# Recognising a helical WXG100 protein with a nanobody

A tryptophan marks this site: a large, flat, greasy side chain on a helical surface otherwise rich in charged and polar groups. The target is a WXG100 family type VII secretion target from unclassified Paenibacillus, and the binder is a nanobody. Structures and effects alike were computed, the latter from interface scores, and nothing was measured by experiment.

Target sequence: MVGGYSAGTIELTPEELQETADKWRRQAQDMSRTFERIQRNFFEYTESSHSQRLVPIVWDLQMSIKQLDEWHMEHTSELVDYINQKAEDFIQADSGAQ

Starting nanobody: QVQLQESGGGLVQAGGSLRLSCAASGQLFKEHMMGWFRQAPGKEREFVALISGDEKKDYYADSVQGRFTISRDNAETTVYLQMNSLKPEDTAVYYCAAHINDGSKEGQFNFYWGQGTQVTVSS

Computed backbone of the complex, before any changes:
């Protein structure tokens, strides 16, 4: 496990940052697939339903879930890009690249 | 990508009728719902009517049941809202909306909205 803490958080090497970004990307993709499965279930419910009052409620819920999914995917993508850029900057500075 | 364009709004006296149209451009896959929502000034957007892609089911808000009829023209990918017995309370911007599968079995459902058309019912 860990021996000690440092101010630099040595456990966060450039490679660990990239691994973290990849994990976050995969987790966001898994969540998005779950949201789409939920969307299909609600769509099928709507098509089979005779309830006039439940249909608009389900529509609003589906729209909220879709907006949440889109927001989450967009912000995760921005975070992953930021992390990968910082890891690359560190690698180039450490290698002495010009 | 699907684009929705509304038409048919305007000014009408109470008791009158209007017919709104919503033309969809782009690819409409079989699995979809299309319909109408409205928003009056200072109020939240509310559901008006929805119709399924196969036209077997239509749905109405209680406030418009019996006065409004949603329909579609399969040949032109257009959805209509026939509004009869209009009341001042029906005054709002009417938005066409669609919830459409992207064509795959595990694909995404996406929401599309038109820009809105004004309906004003004078008392």
């Amino acid at each position: 496990m860990v021996g000690g803490y440092s101010a630099g958080t040595i456990e966060l090497t450039p490679e660990e940052l990239q691994e973290t970004a990849d994990k976050w990307r995969r987790q966001a993709q898994d969540m998005s697939r779950t949201f789409e499965r939920i969307q299909r279930n609600f769509f099928e419910y709507t098509e089979s339903s005779h309830s006039q009052r439940l249909v608009p409620i389900v529509w609003d819920l589906q729209m909220s879930i879709k907006q949440l999914d889109e927001w989450h995917m967009e912000h995760t993508s921005e975070l992953v890009d930021y992390i990968n850029q910082k890891a690359e900057d560190f690698i180039q500075a450490d290698s002495g690249a010009q | 990508q699907v684009q929705l364009q509304e038409s048919g709004g305007g000014l009408v006296q109470a008791g009158g009728s209007l017919r709104l149209s919503c033309a969809a451009s782009g690819q409409l896959f079989k699995e979809h719902m299309m319909g109408w929502f409205r928003q009056a000034p200072g109020k939240e957007r509310e559901f008006v009517a929805l119709i399924s892609g196969d036209e077997k089911k239509d749905y109405y808000a209680d406030s418009v049941q019996g006065r409004f009829t949603i329909s579609r023209d399969n040949a032109e990918t257009t959805v209509y809202l026939q509004m009869n017995s209009l009341k001042p309370e029906d005054t709002a911007v009417y938005y066409c909306a669609a919830h459409i599968n992207d064509g795959s079995k595990e694909g995404q459902f996406n929401f599309y909205w038109g820009q809105g058309t004004q309906v004003t019912v004078s008392s």

The tryptophan is the target's Trp59. In the starting model the binder's Phe37, Leu50, Ala97, His99 and Phe111 packed against it. Nearby, the binder's Glu31 formed a salt bridge with the target's Arg40, Phe109 packed on Arg40 and Phe43, and Tyr59 reached the loop around Ser49. This nanobody was the first reference. Each design below carried its mutations on the reference of the moment.

1. The first design changed two CDR2 residues, leucine 50 to lysine and tyrosine 59 to arginine. It was far inferior to the reference by the score, and the reference stood. Leu50 had packed on the target's Trp59, while Tyr59 had hydrogen-bonded to the backbone of Thr46 and Ser49 and packed on Gln52 and Val55. The new model was too uncertain to show replacement contacts. Placing a charge beside Trp59 probably hurt, but the pair cannot be separated here.

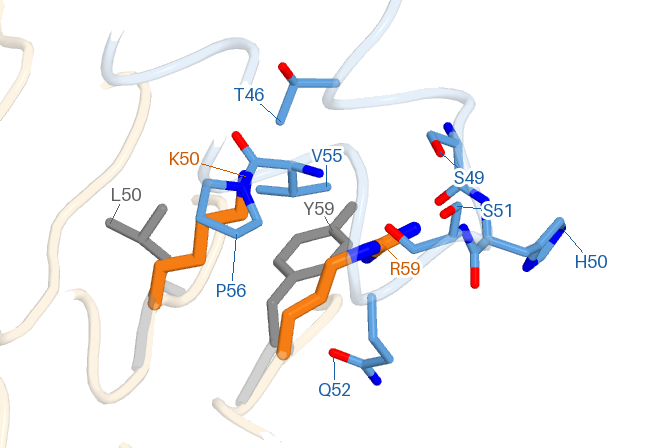
Leucine 50 to lysine and tyrosine 59 to arginine, old side chains gray and new ones orange, with target residues including Thr46, Ser49, Gln52 and Val55 in blue. These views use one predicted model apiece and draw its polar contacts as dashes; some don't hold up in repeat predictions, and the text doesn't count them.

2. Three CDR3 mutations followed: alanine 97 to isoleucine, glutamine 108 to lysine and phenylalanine 111 to aspartate. Computed binding was essentially unchanged, and the reference was kept. Position 97 exchanged the target's Trp59 for Met63. Asp111 kept Met63 and Lys66 but lost the Trp59 and Gln62 contacts of Phe111. Lys108 gained a salt bridge with Glu36, an attraction of opposite charges that may have offset the losses.

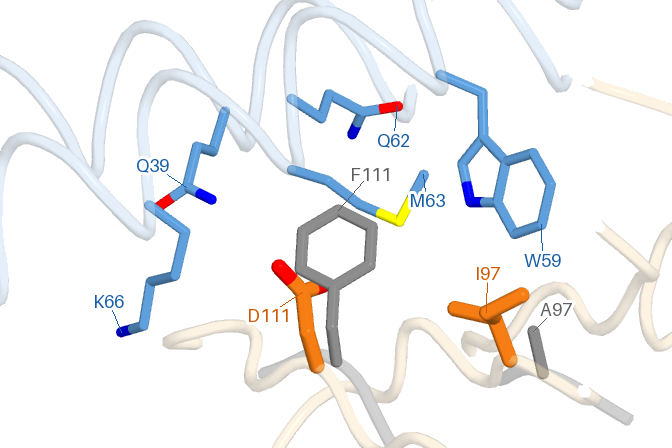
Phenylalanine 111 to aspartate and alanine 97 to isoleucine, near the target's Trp59, Gln62, Met63 and Lys66.

3. Next came tyrosine 59 to arginine again, now with phenylalanine 111 to tyrosine. Computed binding went down sharply, so the reference did not change. Tyr59 had made its loop contacts in CDR2, and Phe111 had packed in CDR3 on the target's Trp59, Gln62, Met63 and Lys66. No dependable placement emerged for either new side chain. Arginine's bulk and charge may have suited the loop poorly, but the contacts cannot confirm this or divide the blame.

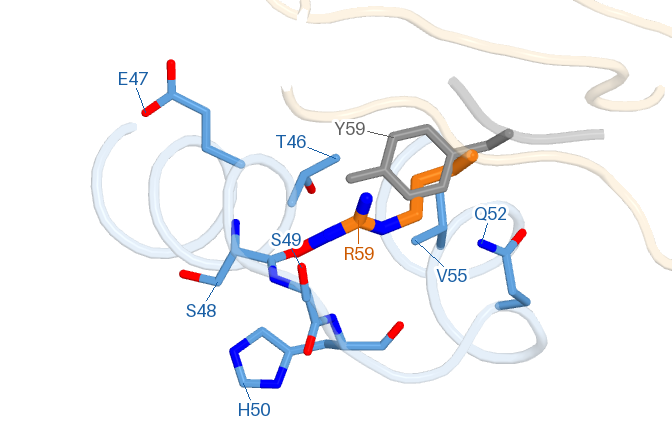
Tyrosine 59 to arginine, near the target's Thr46, Ser49, Gln52 and Val55.

4. Aspartate 54 to arginine in CDR2 was paired with serine 104 to aspartate in CDR3. The design was superior by the score and became the new reference. Asp54 had made no steady contact; Arg54 formed a salt bridge with the target's Glu44, and its backbone hydrogen-bonded to Glu47. Asp104 gave up only a marginal touch on Arg40. The new pairing of opposite charges at position 54 is the likelier source of the gain, though the two mutations were not tested apart.

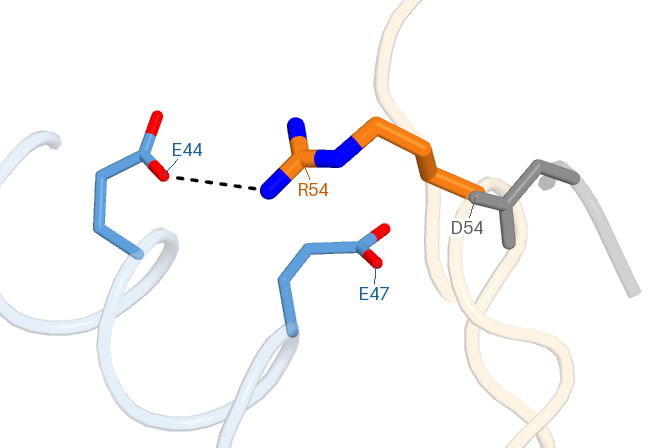
Aspartate 54 to arginine, near the target's Glu44 and Glu47.

5. Leucine 50 to phenylalanine was combined with lysine 105 to methionine, in CDR2 and CDR3 respectively. This design was inferior by the score, and the reference stayed. Phe50 kept the target's Trp59 and added Thr46 and Val55, so its own contacts do not explain the drop. Lys105 had by now acquired a salt bridge with Glu36, which uncharged methionine could not make. That loss may have contributed, as may Ala97 losing its contact with Trp59.

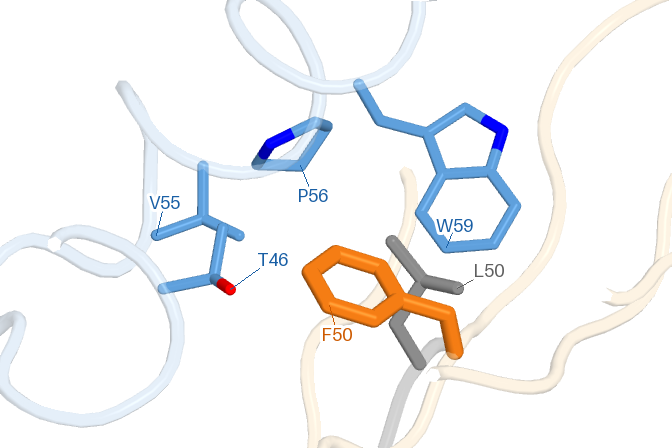
Leucine 50 to phenylalanine, near the target's Thr46, Val55, Pro56 and Trp59.

6. A single CDR3 mutation, histidine 99 to asparagine, came next. Computed binding went up, and this design became the reference. His99 had packed on the target's Trp59 and Gln62; Asn99 still packed on Trp59 and now hydrogen-bonded to Gln62. A small polar side chain able to satisfy another polar one is a reasonable explanation. The gain came even though Lys105 lost its salt bridge with Glu36.

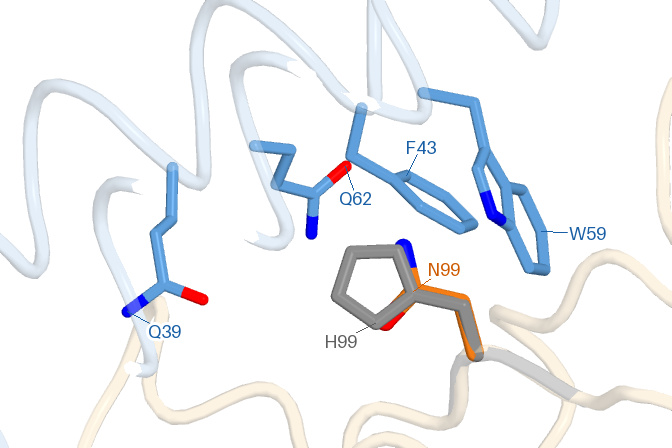
Histidine 99 to asparagine, near the target's Phe43, Trp59 and Gln62.

7. Glycine 53 to tyrosine in CDR2 joined phenylalanine 109 to lysine and asparagine 110 to tryptophan in CDR3. By the score the design was far inferior, and the reference held. Tyr53 gained a backbone hydrogen bond to the target's Glu47, and Trp110 packed on Phe35, Glu36, Gln39 and Lys66. Lys109, however, lost Gln39, Arg40 and Phe43, and the whole binder shifted, breaking the salt bridge between Glu31 and Arg40. Replacing an aromatic ring with a positive charge near Arg40 was probably unfavorable, but three mutations share the result.

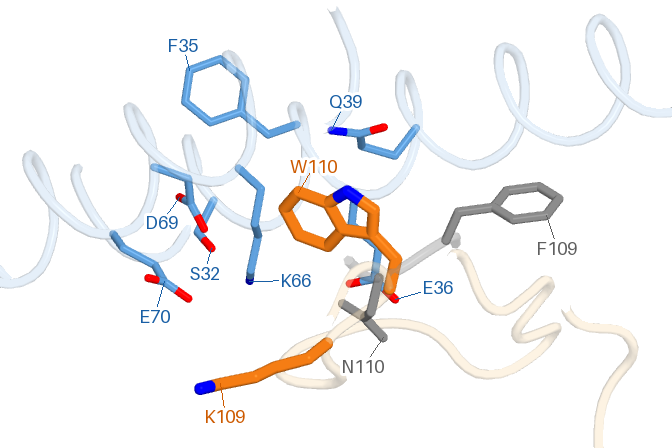
Asparagine 110 to tryptophan and phenylalanine 109 to lysine, near the target's Phe35, Glu36, Gln39 and Lys66.

8. The mutations here were arginine 54 to leucine, glutamine 108 to tyrosine and phenylalanine 109 to leucine. Computed binding fell by a wide margin, leaving the reference in place. Leu54 made no steady contact, losing the salt bridge with the target's Glu44 and the backbone bond to Glu47. Tyr108 packed on Glu36, which Gln108 had scarcely met. Leu109 kept Gln39 and Phe43 but lost Arg40 and a backbone bond to Lys66. Loss of the charge at position 54 may be part of the cause; the trio does not isolate it.

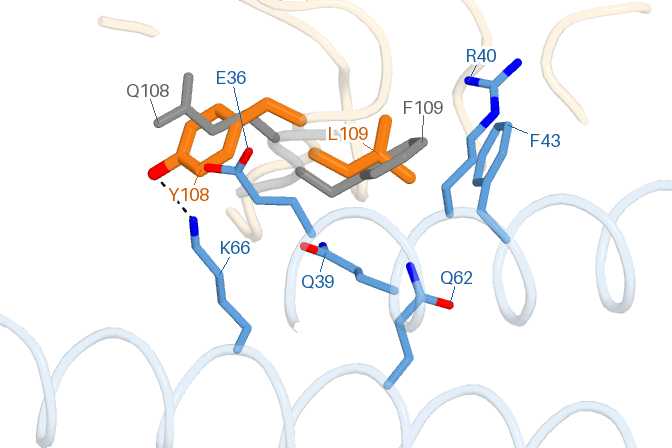
Phenylalanine 109 to leucine and glutamine 108 to tyrosine, near the target's Glu36, Gln39, Arg40 and Phe43.

9. Tyrosine 59 to serine, glutamine 108 to lysine and asparagine 110 to tyrosine were made together. The result was superior by the score, and the design became the reference. Ser59 gave up the hydrogen bonds to the target's loop but still packed on Gln52 and Val55. Lys108 packed on Glu36, and Tyr110 exchanged a hydrogen bond with Lys66 for packing. Phe47 and Leu50 also reached Val55. Lysine's charge suits a neighboring glutamate, which may have helped, but credit belongs to the set.

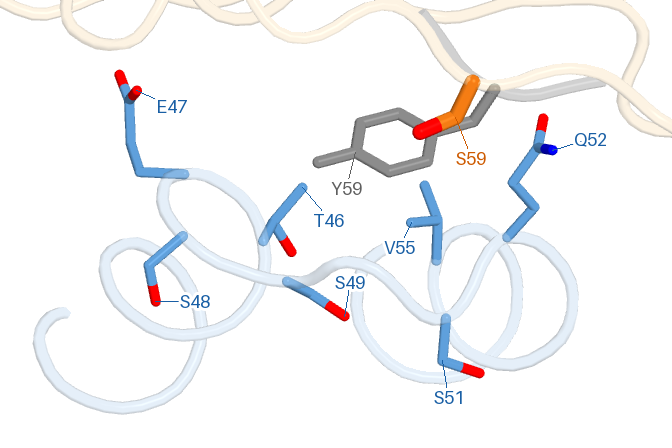
Tyrosine 59 to serine, near the target's Thr46, Ser49, Gln52 and Val55.

10. Glutamate 31 to leucine, in CDR1, was tested alone. It was inferior by the score, so the reference remained. Glu31 had formed a salt bridge with the target's Arg40 and packed on Phe43, despite lying near the like-charged Glu44. Leu31 made no steady contact. An uncharged side chain cannot replace that salt bridge, the probable reason for the loss.

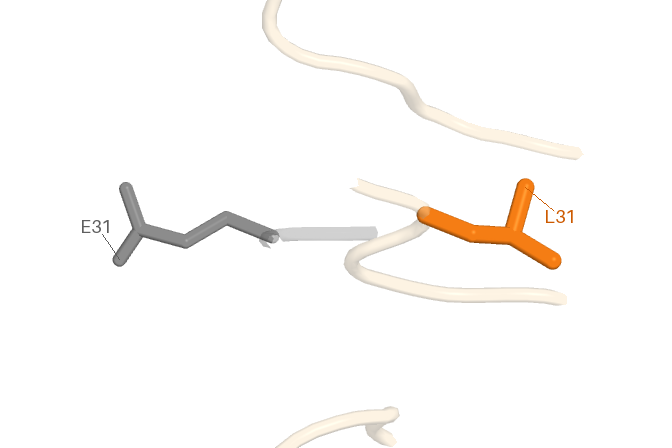
Glutamate 31 to leucine, with no target residue close enough to be drawn.

11. Alanine 98 to isoleucine, in CDR3, was another single mutation. It left computed binding about where it was, and the reference was retained. Both side chains only grazed the target's Trp59. Elsewhere, the hydrogen bond from Ser52 to Glu47 moved to that residue's backbone. The added bulk apparently found little new surface to use.

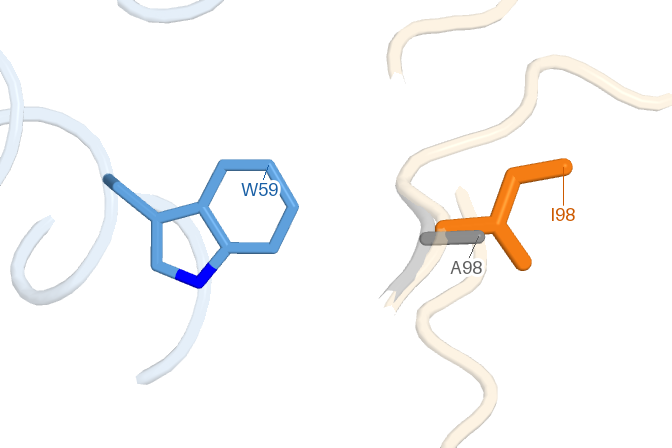
Alanine 98 to isoleucine, near the target's Trp59.

12. Lysine 105 and phenylalanine 111, both in CDR3, each became serine. Computed binding dropped heavily, and the reference was unchanged. Ser105 gained a backbone hydrogen bond to the target's Arg40. Ser111 kept Met63 and Lys66 but lost Trp59 and Gln62, while Phe47 and Leu50 lost Val55. Serine is too small to fill in for a phenyl ring, a likely factor. Yet Asp111 had lost the same two contacts at no net predicted cost, in other company.

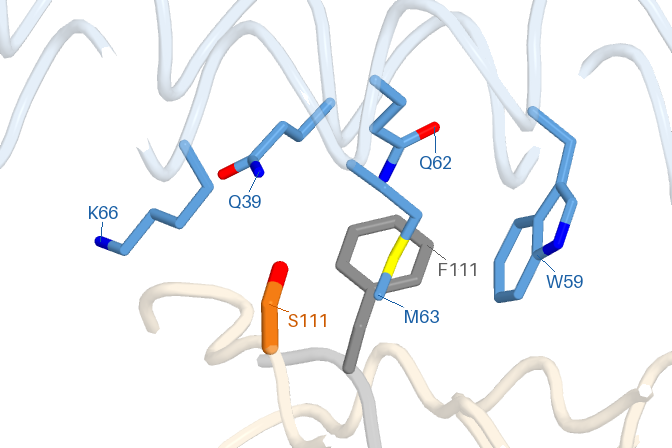
Phenylalanine 111 to serine, near the target's Trp59, Gln62, Met63 and Lys66.

13. Serine 59 to isoleucine was joined to phenylalanine 111 to leucine. The design proved far inferior by the score, and the reference stood. Ile59 packed on the target's Gln52 and Val55, just as Ser59 had. Leu111 kept Gln62 and Met63 but lost Trp59 and Lys66, and the salt bridge between Glu31 and Arg40 disappeared. Leucine is greasy but not aromatic, which may explain the lost hold on Trp59; the share of each mutation remains unknown.

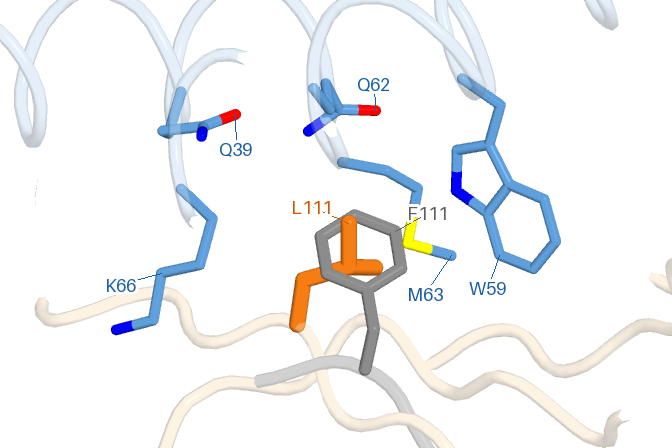
Phenylalanine 111 to leucine, near the target's Trp59, Gln62, Met63 and Lys66.

14. Serine 52 to leucine, in CDR2, accompanied lysine 105 to tyrosine. Computed binding went down, and the reference was kept. Ser52 had hydrogen-bonded to the target's Glu47; Leu52 packed on Thr46, Glu47 and Val55 instead. Tyr105 gained a backbone hydrogen bond to Arg40, but Arg54 lost its salt bridge with Glu44. Leucine's inability to hydrogen-bond with Glu47 may have mattered, though the mutations were not separated.

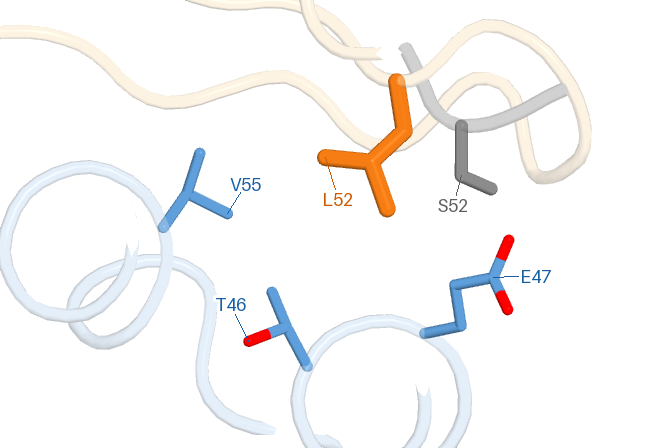
Serine 52 to leucine, near the target's Thr46, Glu47 and Val55.

15. Glutamate 31 to tryptophan and phenylalanine 111 to tyrosine formed the next pair. It scored as far inferior, and the reference did not move. Glu31 had held the target's Arg40, and Phe111 had covered Trp59, Gln62, Met63 and Lys66. The model was too unsure to show what replaced them. Tryptophan removes the negative charge that Arg40 favors, a plausible part of the loss.

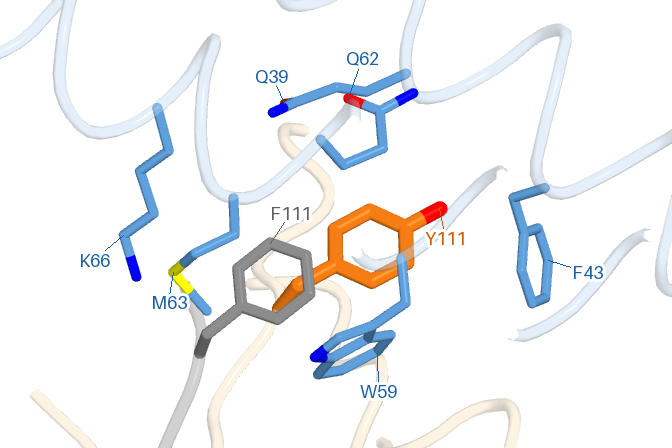
Phenylalanine 111 to tyrosine, near the target's Trp59, Gln62, Met63 and Lys66.

16. Glutamate 55 to alanine, alanine 98 to valine and aspartate 104 to glutamate were combined. Computed binding worsened greatly, and the reference survived. Ala55 kept both the backbone hydrogen bond to the target's Glu47 and the packing there; Val98 still only grazed Trp59, and Glu104 lost a faint touch on Arg40. Lys57 even gained hydrogen bonds to the loop's backbone, while Met33, Phe47 and Ser52 each lost a packing contact. These modest changes do not explain so large a drop.

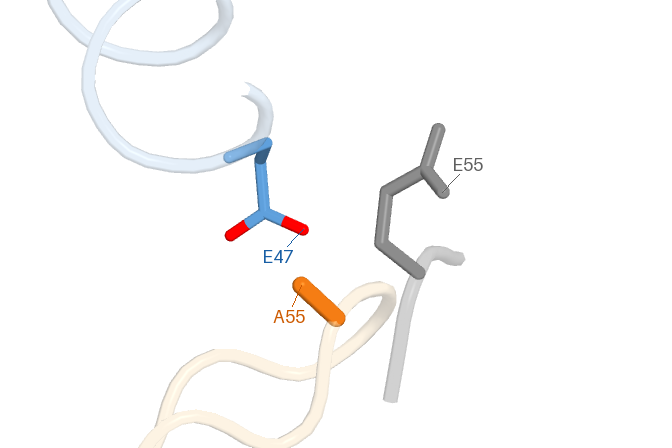
Glutamate 55 to alanine, near the target's Glu47.

17. Three mutations came together: glutamate 31 to serine, alanine 98 to valine and phenylalanine 109 to isoleucine. The design was far inferior by the score, so the reference remained. Glu31 had paired with the target's Arg40, and Phe109 had packed on Gln39, Arg40 and Phe43, with backbone hydrogen bonds to Glu36 and Lys66. No trustworthy new contacts could be read. Losing a charge and an aromatic ring together probably hurt, in unknown proportions.

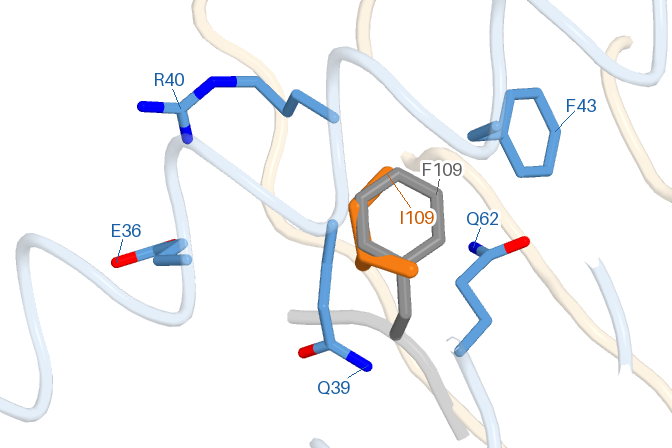
Phenylalanine 109 to isoleucine, near the target's Glu36, Gln39, Arg40 and Phe43.

18. Leucine 50 to lysine returned, this time alone. Computed binding again went down by a wide margin, and the reference was retained. Lys50 still packed on the target's Val55 and Trp59 and even gained a hydrogen bond to the backbone of Thr46. But Ser52 lost its bond to Glu47, and Arg54 its salt bridge with Glu44. A charge placed in a greasy contact is the likely problem.

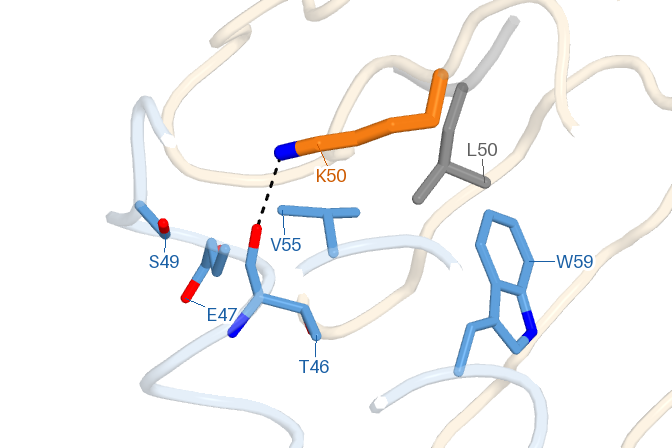
Leucine 50 to lysine, near the target's Thr46, Val55 and Trp59.

19. Phenylalanine 109 to valine was also tested alone. It was far inferior by the score and did not displace the reference. Val109 still packed on the target's Gln39, Arg40 and Phe43, but the backbone hydrogen bonds to Glu36 and Lys66 vanished, and Glu31 lost Arg40 and Phe43. Valine is smaller and has no aromatic ring, so it probably anchored this part of CDR3 less well.

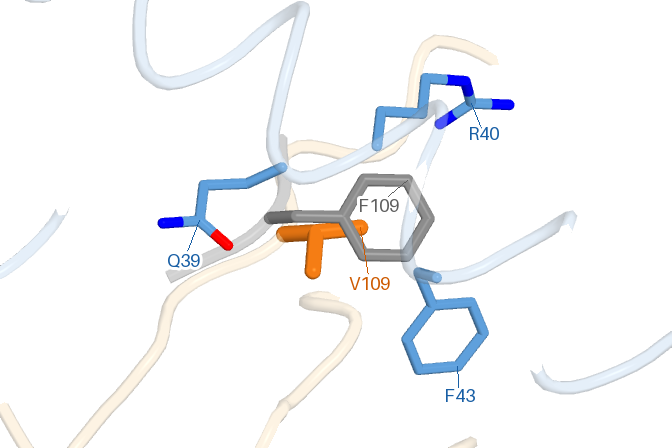
Phenylalanine 109 to valine, near the target's Gln39, Arg40 and Phe43.

The best design overall was the ninth, which carried arginine 54, serine 59, asparagine 99, aspartate 104, lysine 108 and tyrosine 110. By the score it was far superior to the starting nanobody, though its modelled interface merits only moderate confidence.

Final nanobody: QVQLQESGGGLVQAGGSLRLSCAASGQLFKEHMMGWFRQAPGKEREFVALISGREKKDSYADSVQGRFTISRDNAETTVYLQMNSLKPEDTAVYYCAANINDGDKEGKFYFYWGQGTQVTVSS

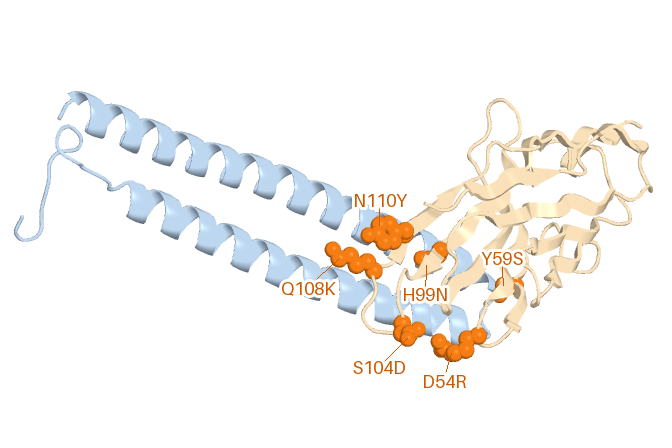
The whole final complex, with the target pale blue, the binder pale orange and the side chains that differ from the start shown as orange spheres.

The predictions favor a greasy core bordered by matched charges. Position 50 should stay uncharged and greasy: lysine alone was costly, and phenylalanine failed only in company. Position 109 favors phenylalanine, since valine alone was far inferior and every other replacement sat in a losing set. Phenylalanine is also the safer choice at 111, where it covers the target's Trp59, although aspartate broke even in one combination and no replacement was tested alone.

At the edges, glutamate 31 suits Arg40, and its loss should be avoided. Asparagine 99, supported by a single mutation, suits Trp59 and Gln62 together. Arginine 54 facing Glu44 and lysine 108 facing Glu36 fit the same logic of opposite charges, but both rose within combinations. Serine 59 is compatible with the best design, whereas arginine or isoleucine there appeared only in poor ones. Position 98 tolerated isoleucine but gained nothing from it. Above all, the predictions advise against putting a charge against Trp59 from position 50, trimming the ring at 109, or giving up the negative charge at 31.